We began with a helical minibinder of 65 residues, modelled against the bacterial copper protein azurin.

The target sequence: MRKFLLALSLSVLAMPLFAKDVTINGNDQMQFDVSEIKVKAGEEIKLTLNHTGKLPKNVMGHNVVVLALGTDSKAFAQAAQKAKDNDYIPAGSDAVIAHTKIIGGGESDTISFTIDKAGTYDFICSFPGHSFIMKGTIVVE

The starting design: SYGYRRALRKIFRLFGKVLREDFEGVERELEEIRREIRDKVPEEDKPELYAALEIVRKIYEYLKQ

In silico complex, binder last:
Amino acid sequence: MRKFLLALSLSVLAMPLFAKDVTINGNDQMQFDVSEIKVKAGEEIKLTLNHTGKLPKNVMGHNVVVLALGTDSKAFAQAAQKAKDNDYIPAGSDAVIAHTKIIGGGESDTISFTIDKAGTYDFICSFPGHSFIMKGTIVVE
Amino acid sequence: SYGYRRALRKIFRLFGKVLREDFEGVERELEEIRREIRDKVPEEDKPELYAALEIVRKIYEYLKQ
Repeated sequence: MRKFLLALSLSVLAMPLFAKDVTINGNDQMQFDVSEIKVKAGEEIKLTLNHTGKLPKNVMGHNVVVLALGTDSKAFAQAAQKAKDNDYIPAGSDAVIAHTKIIGGGESDTISFTIDKAGTYDFICSFPGHSFIMKGTIVVE
Repeated sequence: SYGYRRALRKIFRLFGKVLREDFEGVERELEEIRREIRDKVPEEDKPELYAALEIVRKIYEYLKQ
């Protein structure tokens, strides 16, 4: 019994006390205001996407999709065009580390996630046609 | 390709025009760009450009109301 209680206590003590807060703004000009995010491996990332425009999500929808290391982001974006009914996320994809909802003007969405392996990870907006401009990287050290 | 870059440049120019709510000639320009994609862009590049043009058309239809 004492050893199980100690294991549970160690799990609680290992939880991060604070997160790296990241804010990305997406606008009606189909632009993100952030192209690179730097984090440490294992650091909790609290990512907020704000849509600073006025256009609704069915014509200027934005999300942030964080892709696994080595993912072909152009091929992913092409597949995503066919996934309208799943917020433009291909179902069953193991290429997605984390993603926000598709949001429209004046809306926000926040996600939390962790990346343990060092590397440079792509993020995109998967709304049809947006990833051409709306893209960036998360550099994990 | 030259055809891809030219069509893309025209799409972005039209996009800016629509966002400024300058609607004169937009329908004509949409059709002209669609035909340019059909006639002068390699097949492998057409889907991306048609998708970009469709973005502009939907925003135009929304804003002109």

The design sat with its first and third helices against azurin. On helix 1, Leu8 touched the target's Phe132, Phe12 lay against its Met30, Phe132 and Ile133, Phe15 covered its Gln29, Met30 and Met60, and Leu19 reached its Gln29. On helix 3, Ile55 rested on the target's Gly129, Ile59 on its Leu55, and Tyr62 on its Leu55 and Pro56.

Every structure and binding outcome I describe was computed, not measured. All mutations were in the binder, and each variant was built on and compared with the best design so far, the incumbent.

## Valine at 62

Following p.Tyr62Val, azurin was predicted to be bound less well than by the incumbent. The tyrosine had lain against the target's Leu55 and Pro56, and the variant could not be placed reliably. Perhaps valine was too short to span that loop surface.

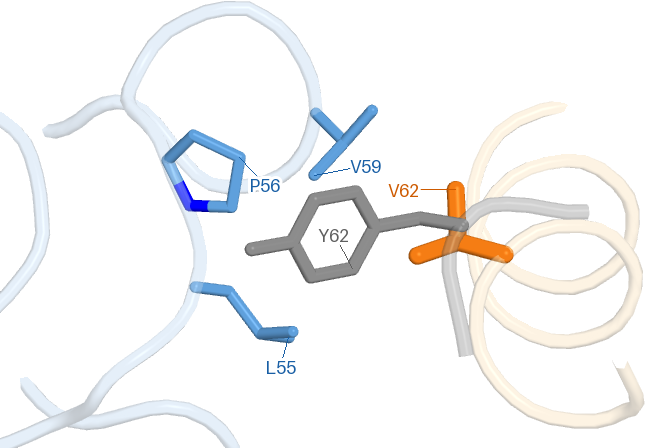
The p.Tyr62Val site, with the old side chain in gray, the new one in orange, and target Leu55, Pro56 and Val59 in blue. Only one of the repeated predictions is pictured each time, with dashes for its possible hydrogen bonds; some don't hold up in repeat predictions, and the text doesn't count them.

## Aromatic swaps and an arginine

Four changes were made together: p.Phe15Tyr, p.Ile55Phe, p.Tyr62Phe and p.Leu63Arg. The predicted outcome for binding was a steep decline, with no dependable pose. A phenyl ring may have been too bulky where the binder's Ile55 had met the target's Gly129, but no single mutation could be blamed.

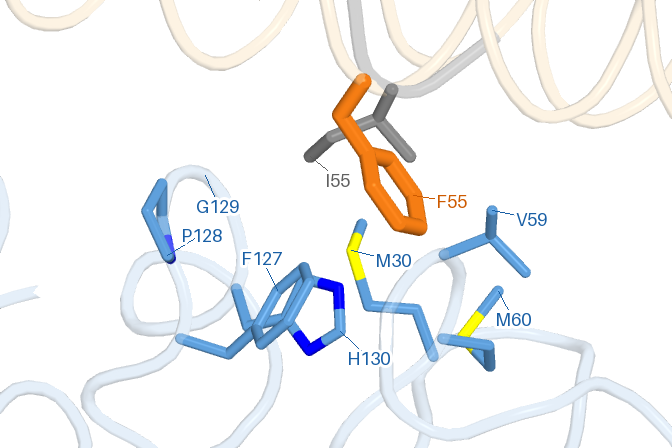
The p.Ile55Phe site among target residues including Met30, Met60, Gly129 and His130.

## Aliphatic swaps on both helices

As I read the prediction, combining p.Phe15Ile, p.Glu48Ile, p.Ile59Val and p.Tyr62Leu was a loss for binding. The variant gave up the rings that had covered azurin's Met30, Met60 and Pro56. Without a trustworthy pose, I could only suspect that this mattered.

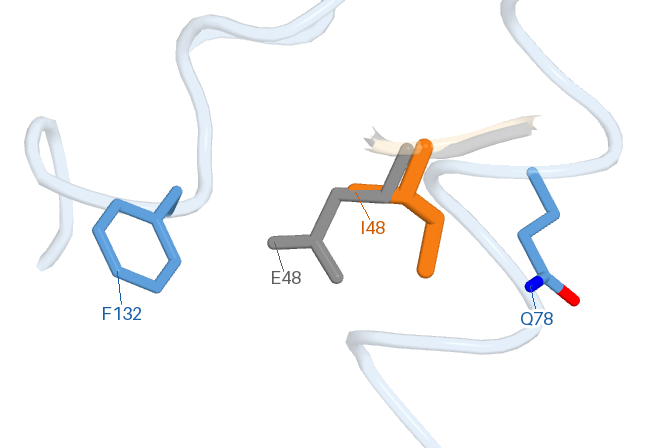
The p.Glu48Ile site near target Gln78 and Phe132, with the variant laid onto the earlier design's pose.

## Leucine at 62

Per the model, p.Tyr62Leu alone probably impaired recognition of the target. Its placement was again uncertain. Leucine, like valine, had failed to stand in for tyrosine beside azurin's Leu55 and Pro56, suggesting that hydrophobicity alone was not enough there.

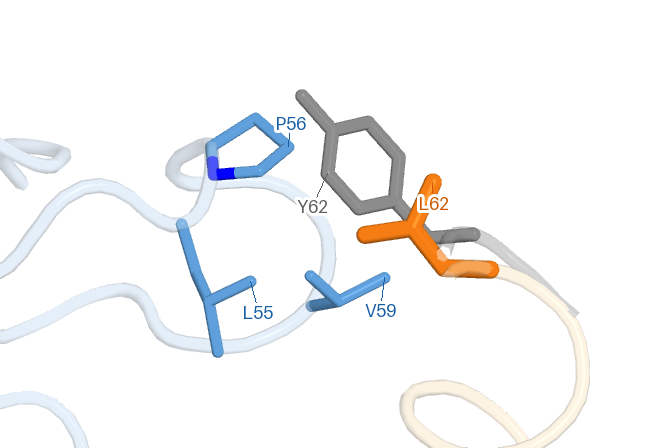
The p.Tyr62Leu site beside target Leu55, Pro56 and Val59.

## Glutamate at 58

When p.Lys58Glu was introduced into the incumbent, predicted binding was essentially unchanged. Lysine had grazed the target's Val59, and glutamate grazed its Asn58 and Val59, while the binder's Phe12 lost contact with target Met30. Charge seemed to matter little at this peripheral position, and the starting design stayed.

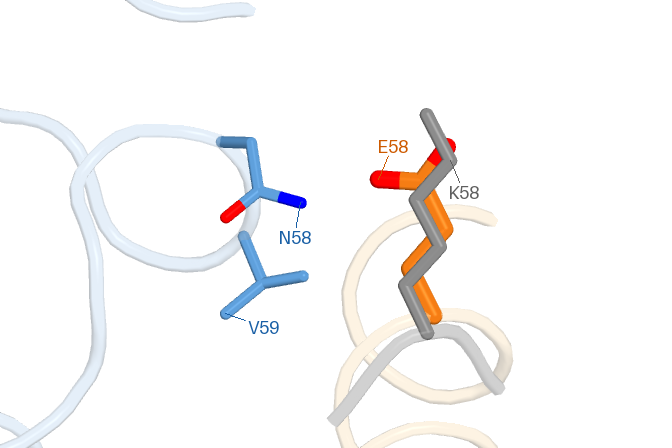
The p.Lys58Glu site beside target Asn58 and Val59.

## Alanine at 59

When p.Ile59Ala was introduced, the modelled complex was much tighter. Isoleucine had pressed on azurin's Leu55, whereas alanine only brushed its Leu55 and Val59. On the binder's other contact helix, Leu19 gained target Asp28 and Phe15 lost target Met30.

Why would less contact help? My inference was that isoleucine had propped the binder away, and a methyl group let it settle. This variant became the incumbent.

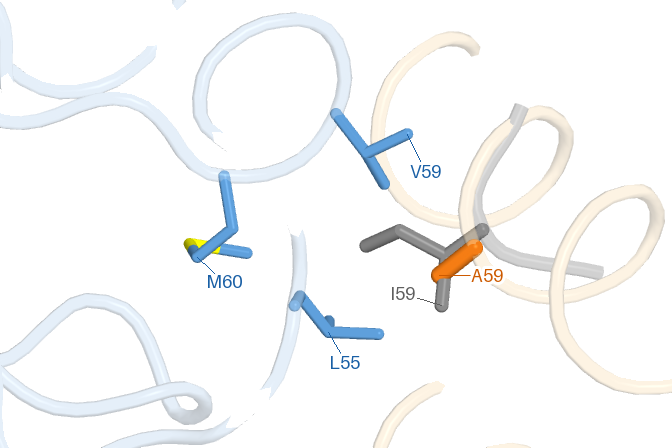
The p.Ile59Ala site facing target Leu55, Val59 and Met60.

## Methionine at 4

Following p.Tyr4Met, the target was expected to be bound far less well than by the incumbent. Yet methionine lay against azurin's Phe132, which tyrosine had hardly reached, and the binder's Leu8 and Phe15 gained target Ile133 and Asp28, respectively. The contacts did not explain the loss.

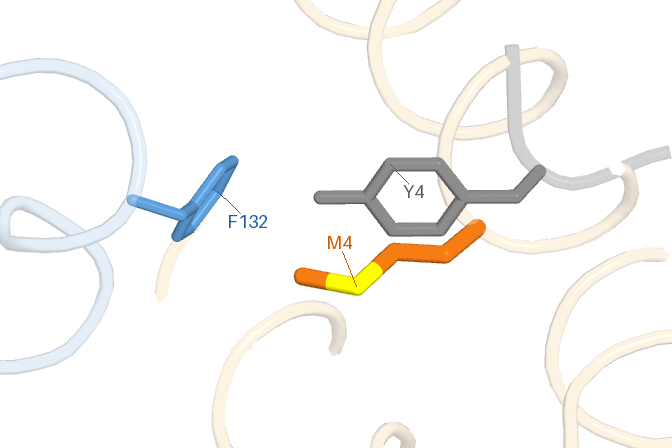
The p.Tyr4Met site beside target Phe132.

## Aspartate at 47

One change was made to the binder: p.Pro47Asp. The computed outcome for binding was an improvement. Neither residue held a steady contact with azurin, so the interface offered no direct explanation. Aspartate often suits the first turn of a helix and, unlike proline, has a backbone NH, so the benefit may have been structural. The mutation was carried forward alongside the binder's Ala59.

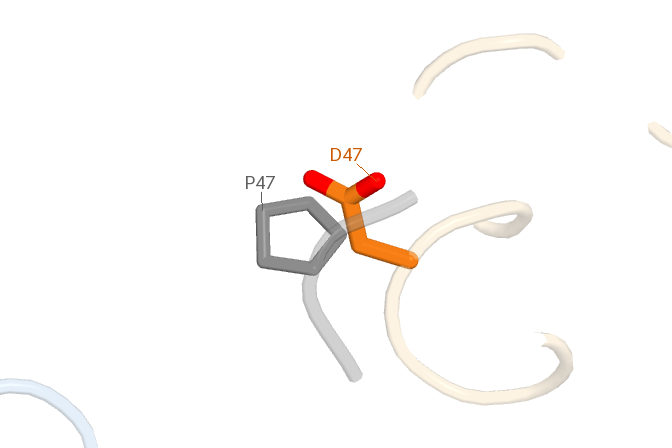
The p.Pro47Asp site, with no target residue close enough to be drawn.

## Leucine at 48

The way I saw it, p.Glu48Leu was a large loss for predicted binding. Glutamate had leaned on the target's Phe132, but leucine met its Lys74 instead. The binder's Asp45 gained a salt bridge to that lysine and its Phe12 gained target Met30, while its Leu19 left target Asp28. The binder may have shifted unfavorably, though these mixed changes gave no clear cause.

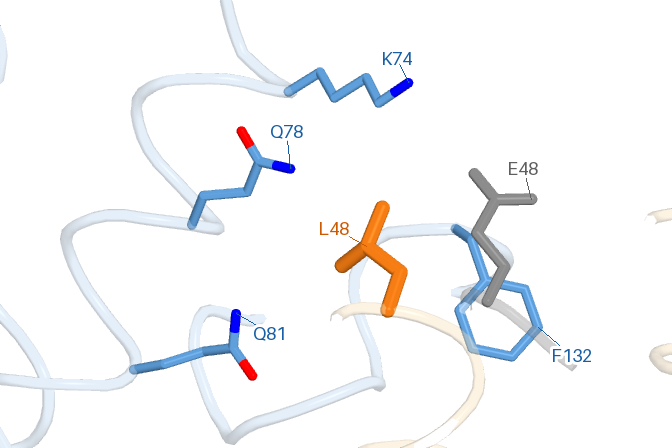
The p.Glu48Leu site among target Lys74, Gln78, Gln81 and Phe132.

## Tyrosine at 15

Per the model, p.Phe15Tyr probably impaired recognition severely. Phenylalanine had touched azurin's Gln29 and Met60; tyrosine kept the methionine and hydrogen-bonded to the backbone of target Asp28. The binder's Leu19 lost that aspartate, while its Phe12 gained target Phe132. I suspected that fitting the longer side chain cost more than the hydrogen bond repaid.

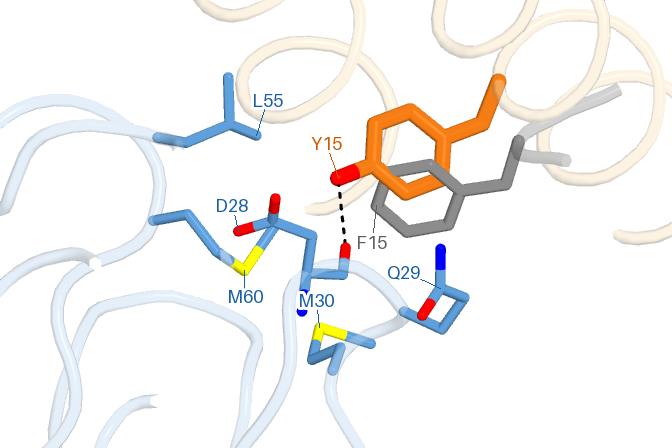
The p.Phe15Tyr site near target Asp28, Gln29, Met30 and Met60.

## Leucine at 59

When p.Ala59Leu was introduced into the incumbent, predicted binding was greatly weakened. Alanine had just skimmed the target's Leu55 and Val59, and with leucine no convincing pose emerged. Together with the isoleucine comparison, this suggested there was little room here.

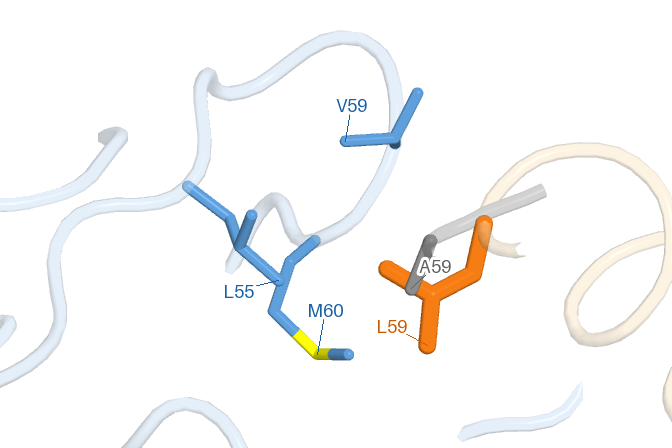
The p.Ala59Leu site facing target Leu55, Val59 and Met60.

## Valine at 15

With p.Phe15Val, the computed complex was much weaker. Valine lost the ring's contacts with azurin's Gln29 and Met60 and scarcely reached its Asp28. The binder's Ile55 moved from target Gly129 to Met60 and Phe127, its Tyr62 lost target Val59, and its Asp45 gained a salt bridge to target Lys74. A short, beta-branched side chain apparently left the site underfilled.

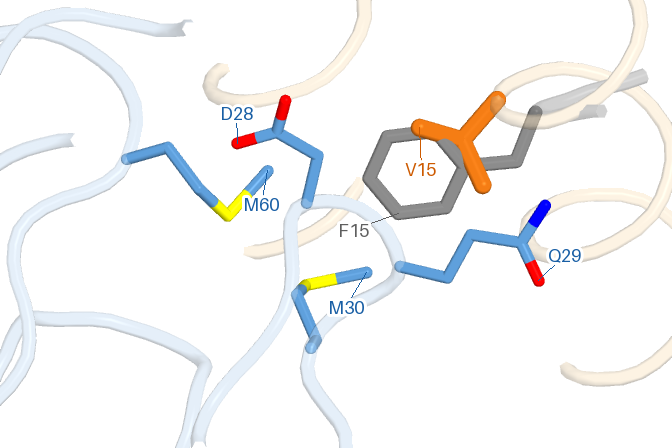
The p.Phe15Val site near target Asp28, Gln29, Met30 and Met60.

## Positions 4, 15, 48 and 55

Following p.Tyr4Met, p.Phe15Leu, p.Glu48Leu and p.Ile55Thr together, azurin was predicted to be bound far better than by the incumbent. All four were carried forward.

The binder's Leu15 kept the ring's partners, target Gln29 and Met60, and added Met30. Its Ile55 had rested on target Gly129 and His130; threonine instead hydrogen-bonded to that histidine and nestled against target Met30 and Met60. With both a hydroxyl and a methyl, threonine seemed well matched to this mixed surface.

The binder's Leu48 retained target Phe132 and spread onto azurin's helix at Ala77, Gln78 and Gln81. Binder Met4 also settled on that phenylalanine, although binder Ala52 left it. Elsewhere, the binder's Leu8 gained target Ile133, its Glu44 made a backbone hydrogen bond to target Gln78, and its Asp45 formed a salt bridge with target Lys74.

Remember that p.Tyr4Met and p.Glu48Leu had each fared badly alone. Their effects may have depended on their neighbors, and I could not give any one mutation the credit.

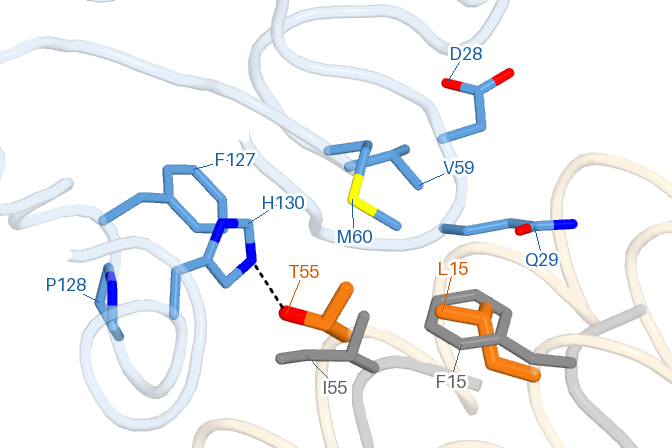
The p.Ile55Thr and p.Phe15Leu sites among target residues including Asp28, Gln29, Met60 and His130.

## Positions 12, 49, 58 and 62

The binder received p.Phe12Asn, p.Leu49Met, p.Lys58Val and p.Tyr62Gln. The predicted outcome for binding was no real change, so the incumbent stayed.

The binder's Asn12 traded hydrophobic contact with target Met30 and Ile133 for hydrogen bonds with target Gln29. Its Met49 and Val58 kept target Phe132 and Val59, respectively, and its Gln62 kept target Pro56 and Val59 but not Leu55. Binder Leu15 lost target Met30, and binder Asp47 lost the hydrogen bonds it had by then formed to target Gln78 and Gln81. The new polar contacts may have offset these losses.

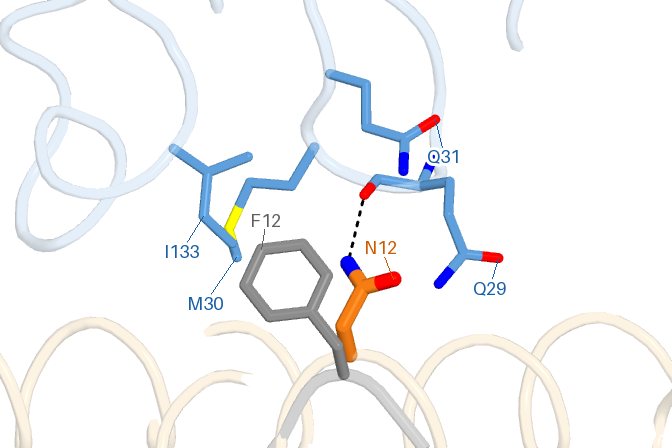
The p.Phe12Asn site near target Gln29, Met30, Gln31 and Ile133.

## Positions 15, 45, 47 and 63

To my eye, the set p.Leu15Phe, p.Asp45Glu, p.Asp47Pro and p.Leu63Arg was a heavy loss for modelled binding. The binder's Phe15 kept leucine's partners, but its Glu45 lost the salt bridge to target Lys74, and its Pro47 lost the hydrogen bonds to target Gln78 and Gln81. Its Arg63 only grazed target Asp28 and Leu55, where leucine had lain against the latter, and its Leu8 left target Ile133. Loosening the polar hold on azurin's helix was a plausible cause, though not an isolated one.

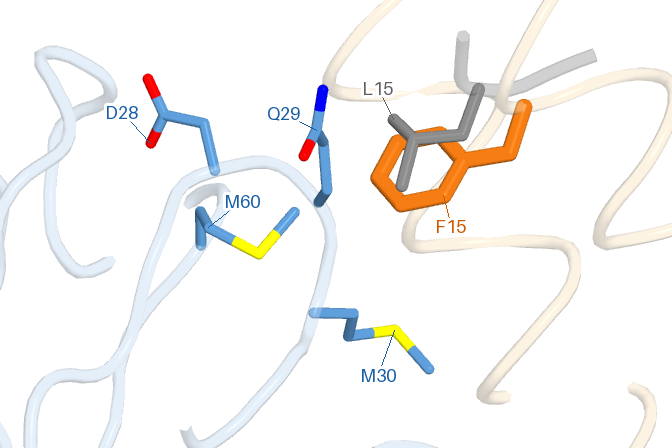
The p.Leu15Phe site near target Asp28, Gln29, Met30 and Met60.

## Positions 15, 44, 49 and 55

Per the model, p.Leu15Asn, p.Glu44Leu, p.Leu49Phe and p.Thr55Gln together probably left recognition intact. The binder's Asn15 exchanged some packing for a hydrogen bond to the backbone of target Asp28. Its Gln55 kept threonine's partners and added a hydrogen bond to the backbone of target Val59. Its Leu44 still bonded to target Gln78 through the main chain, and its Phe49 stayed on target Phe132.

Other contacts came and went: binder Ala52 gained target Phe132, for instance, while binder Met4 lost it. The trades apparently balanced, and the incumbent stayed.

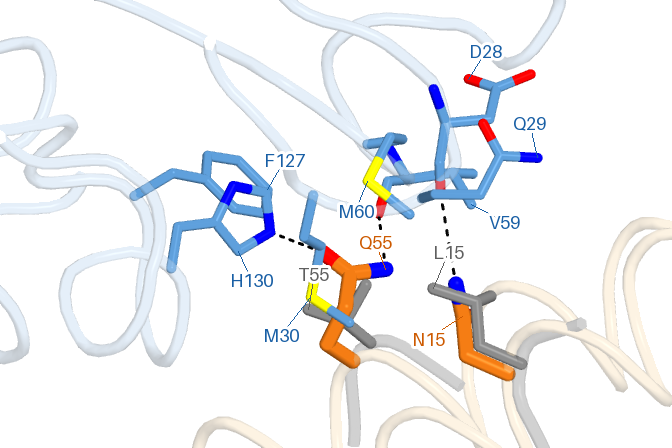
The p.Thr55Gln and p.Leu15Asn sites among target residues including Asp28, Met30, Val59 and His130.

## Asparagine at 15

When p.Leu15Asn alone was introduced into the incumbent, computed binding stayed about the same. Asparagine kept azurin's Met30, gave up its Gln29 and Met60, and hydrogen-bonded to its Asp28 backbone. Tyrosine had made such a bond in an earlier background and fared badly, so asparagine's leucine-like size may have mattered. Leucine was retained.

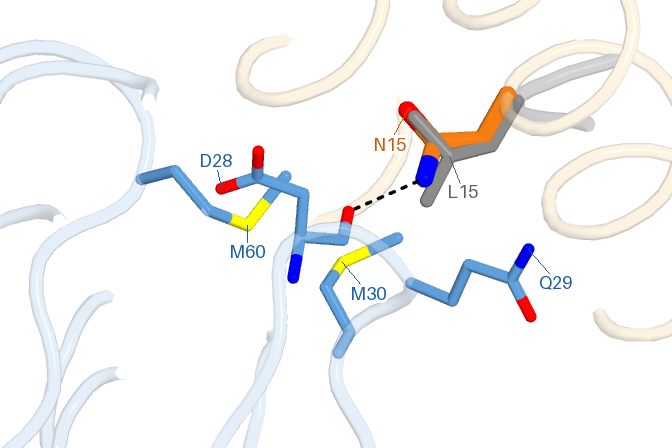
The p.Leu15Asn site near target Asp28, Gln29, Met30 and Met60.

## Methionine at 48

When p.Leu48Met was introduced, the predicted complex was about as tight as before. Methionine covered the same target residues, Ala77, Gln78, Gln81 and Phe132, although the binder's Asp47 lost its hydrogen bonds to those glutamines. Either hydrophobic side chain seemed to fit, and the incumbent stayed.

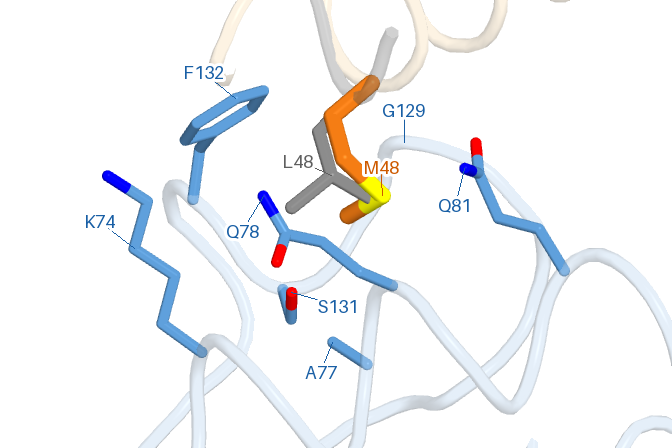
The p.Leu48Met site among target residues including Ala77, Gln78, Gln81 and Phe132.

## What azurin wanted from a binder

The best design overall carried p.Tyr4Met, p.Phe15Leu, p.Pro47Asp, p.Glu48Leu, p.Ile55Thr and p.Ile59Ala. It was predicted to bind far better than the start, with a confidently modelled interface.

Its sequence: SYGMRRALRKIFRLLGKVLREDFEGVERELEEIRREIRDKVPEEDKDLLYAALETVRKAYEYLKQ

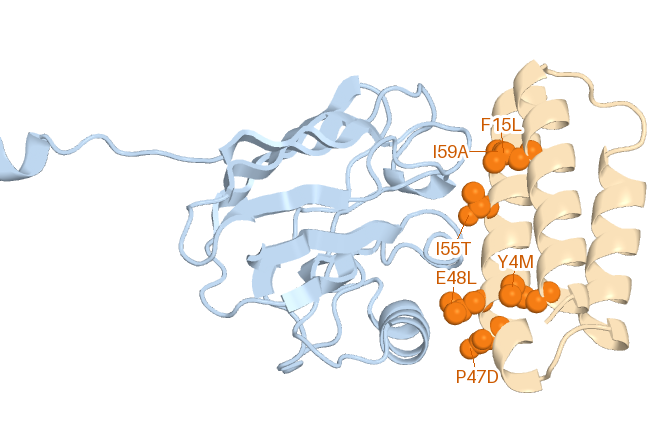
The whole final complex, with azurin in pale blue, the binder in pale orange, and side chains that differ from the start as orange spheres.

The predictions favored hydrophobic cover for azurin's Phe132 and Ile133, supplied by binder positions 4, 8, 12, 48 and 49, with leucine or methionine at 48. Beside the target's Met30 and Met60, they favored a medium-sized leucine or asparagine at binder position 15, and threonine or glutamine at 55 to hydrogen-bond with target His130. They favored a small alanine at binder position 59, and aspartates at 45 and 47 facing the target's Lys74, Gln78 and Gln81, though the hydrogen bonds from 47 appeared dispensable. Binder position 58 was tolerant, and amides at 12 and 62 were accepted within one combined variant.

In the binder, the predictions argued against leucine or isoleucine at 59, tyrosine or valine at 15, valine or leucine at 62, and proline at 47. They also argued against introducing methionine at 4 or leucine at 48 alone: those were favored only together, alongside the changes at 15 and 55.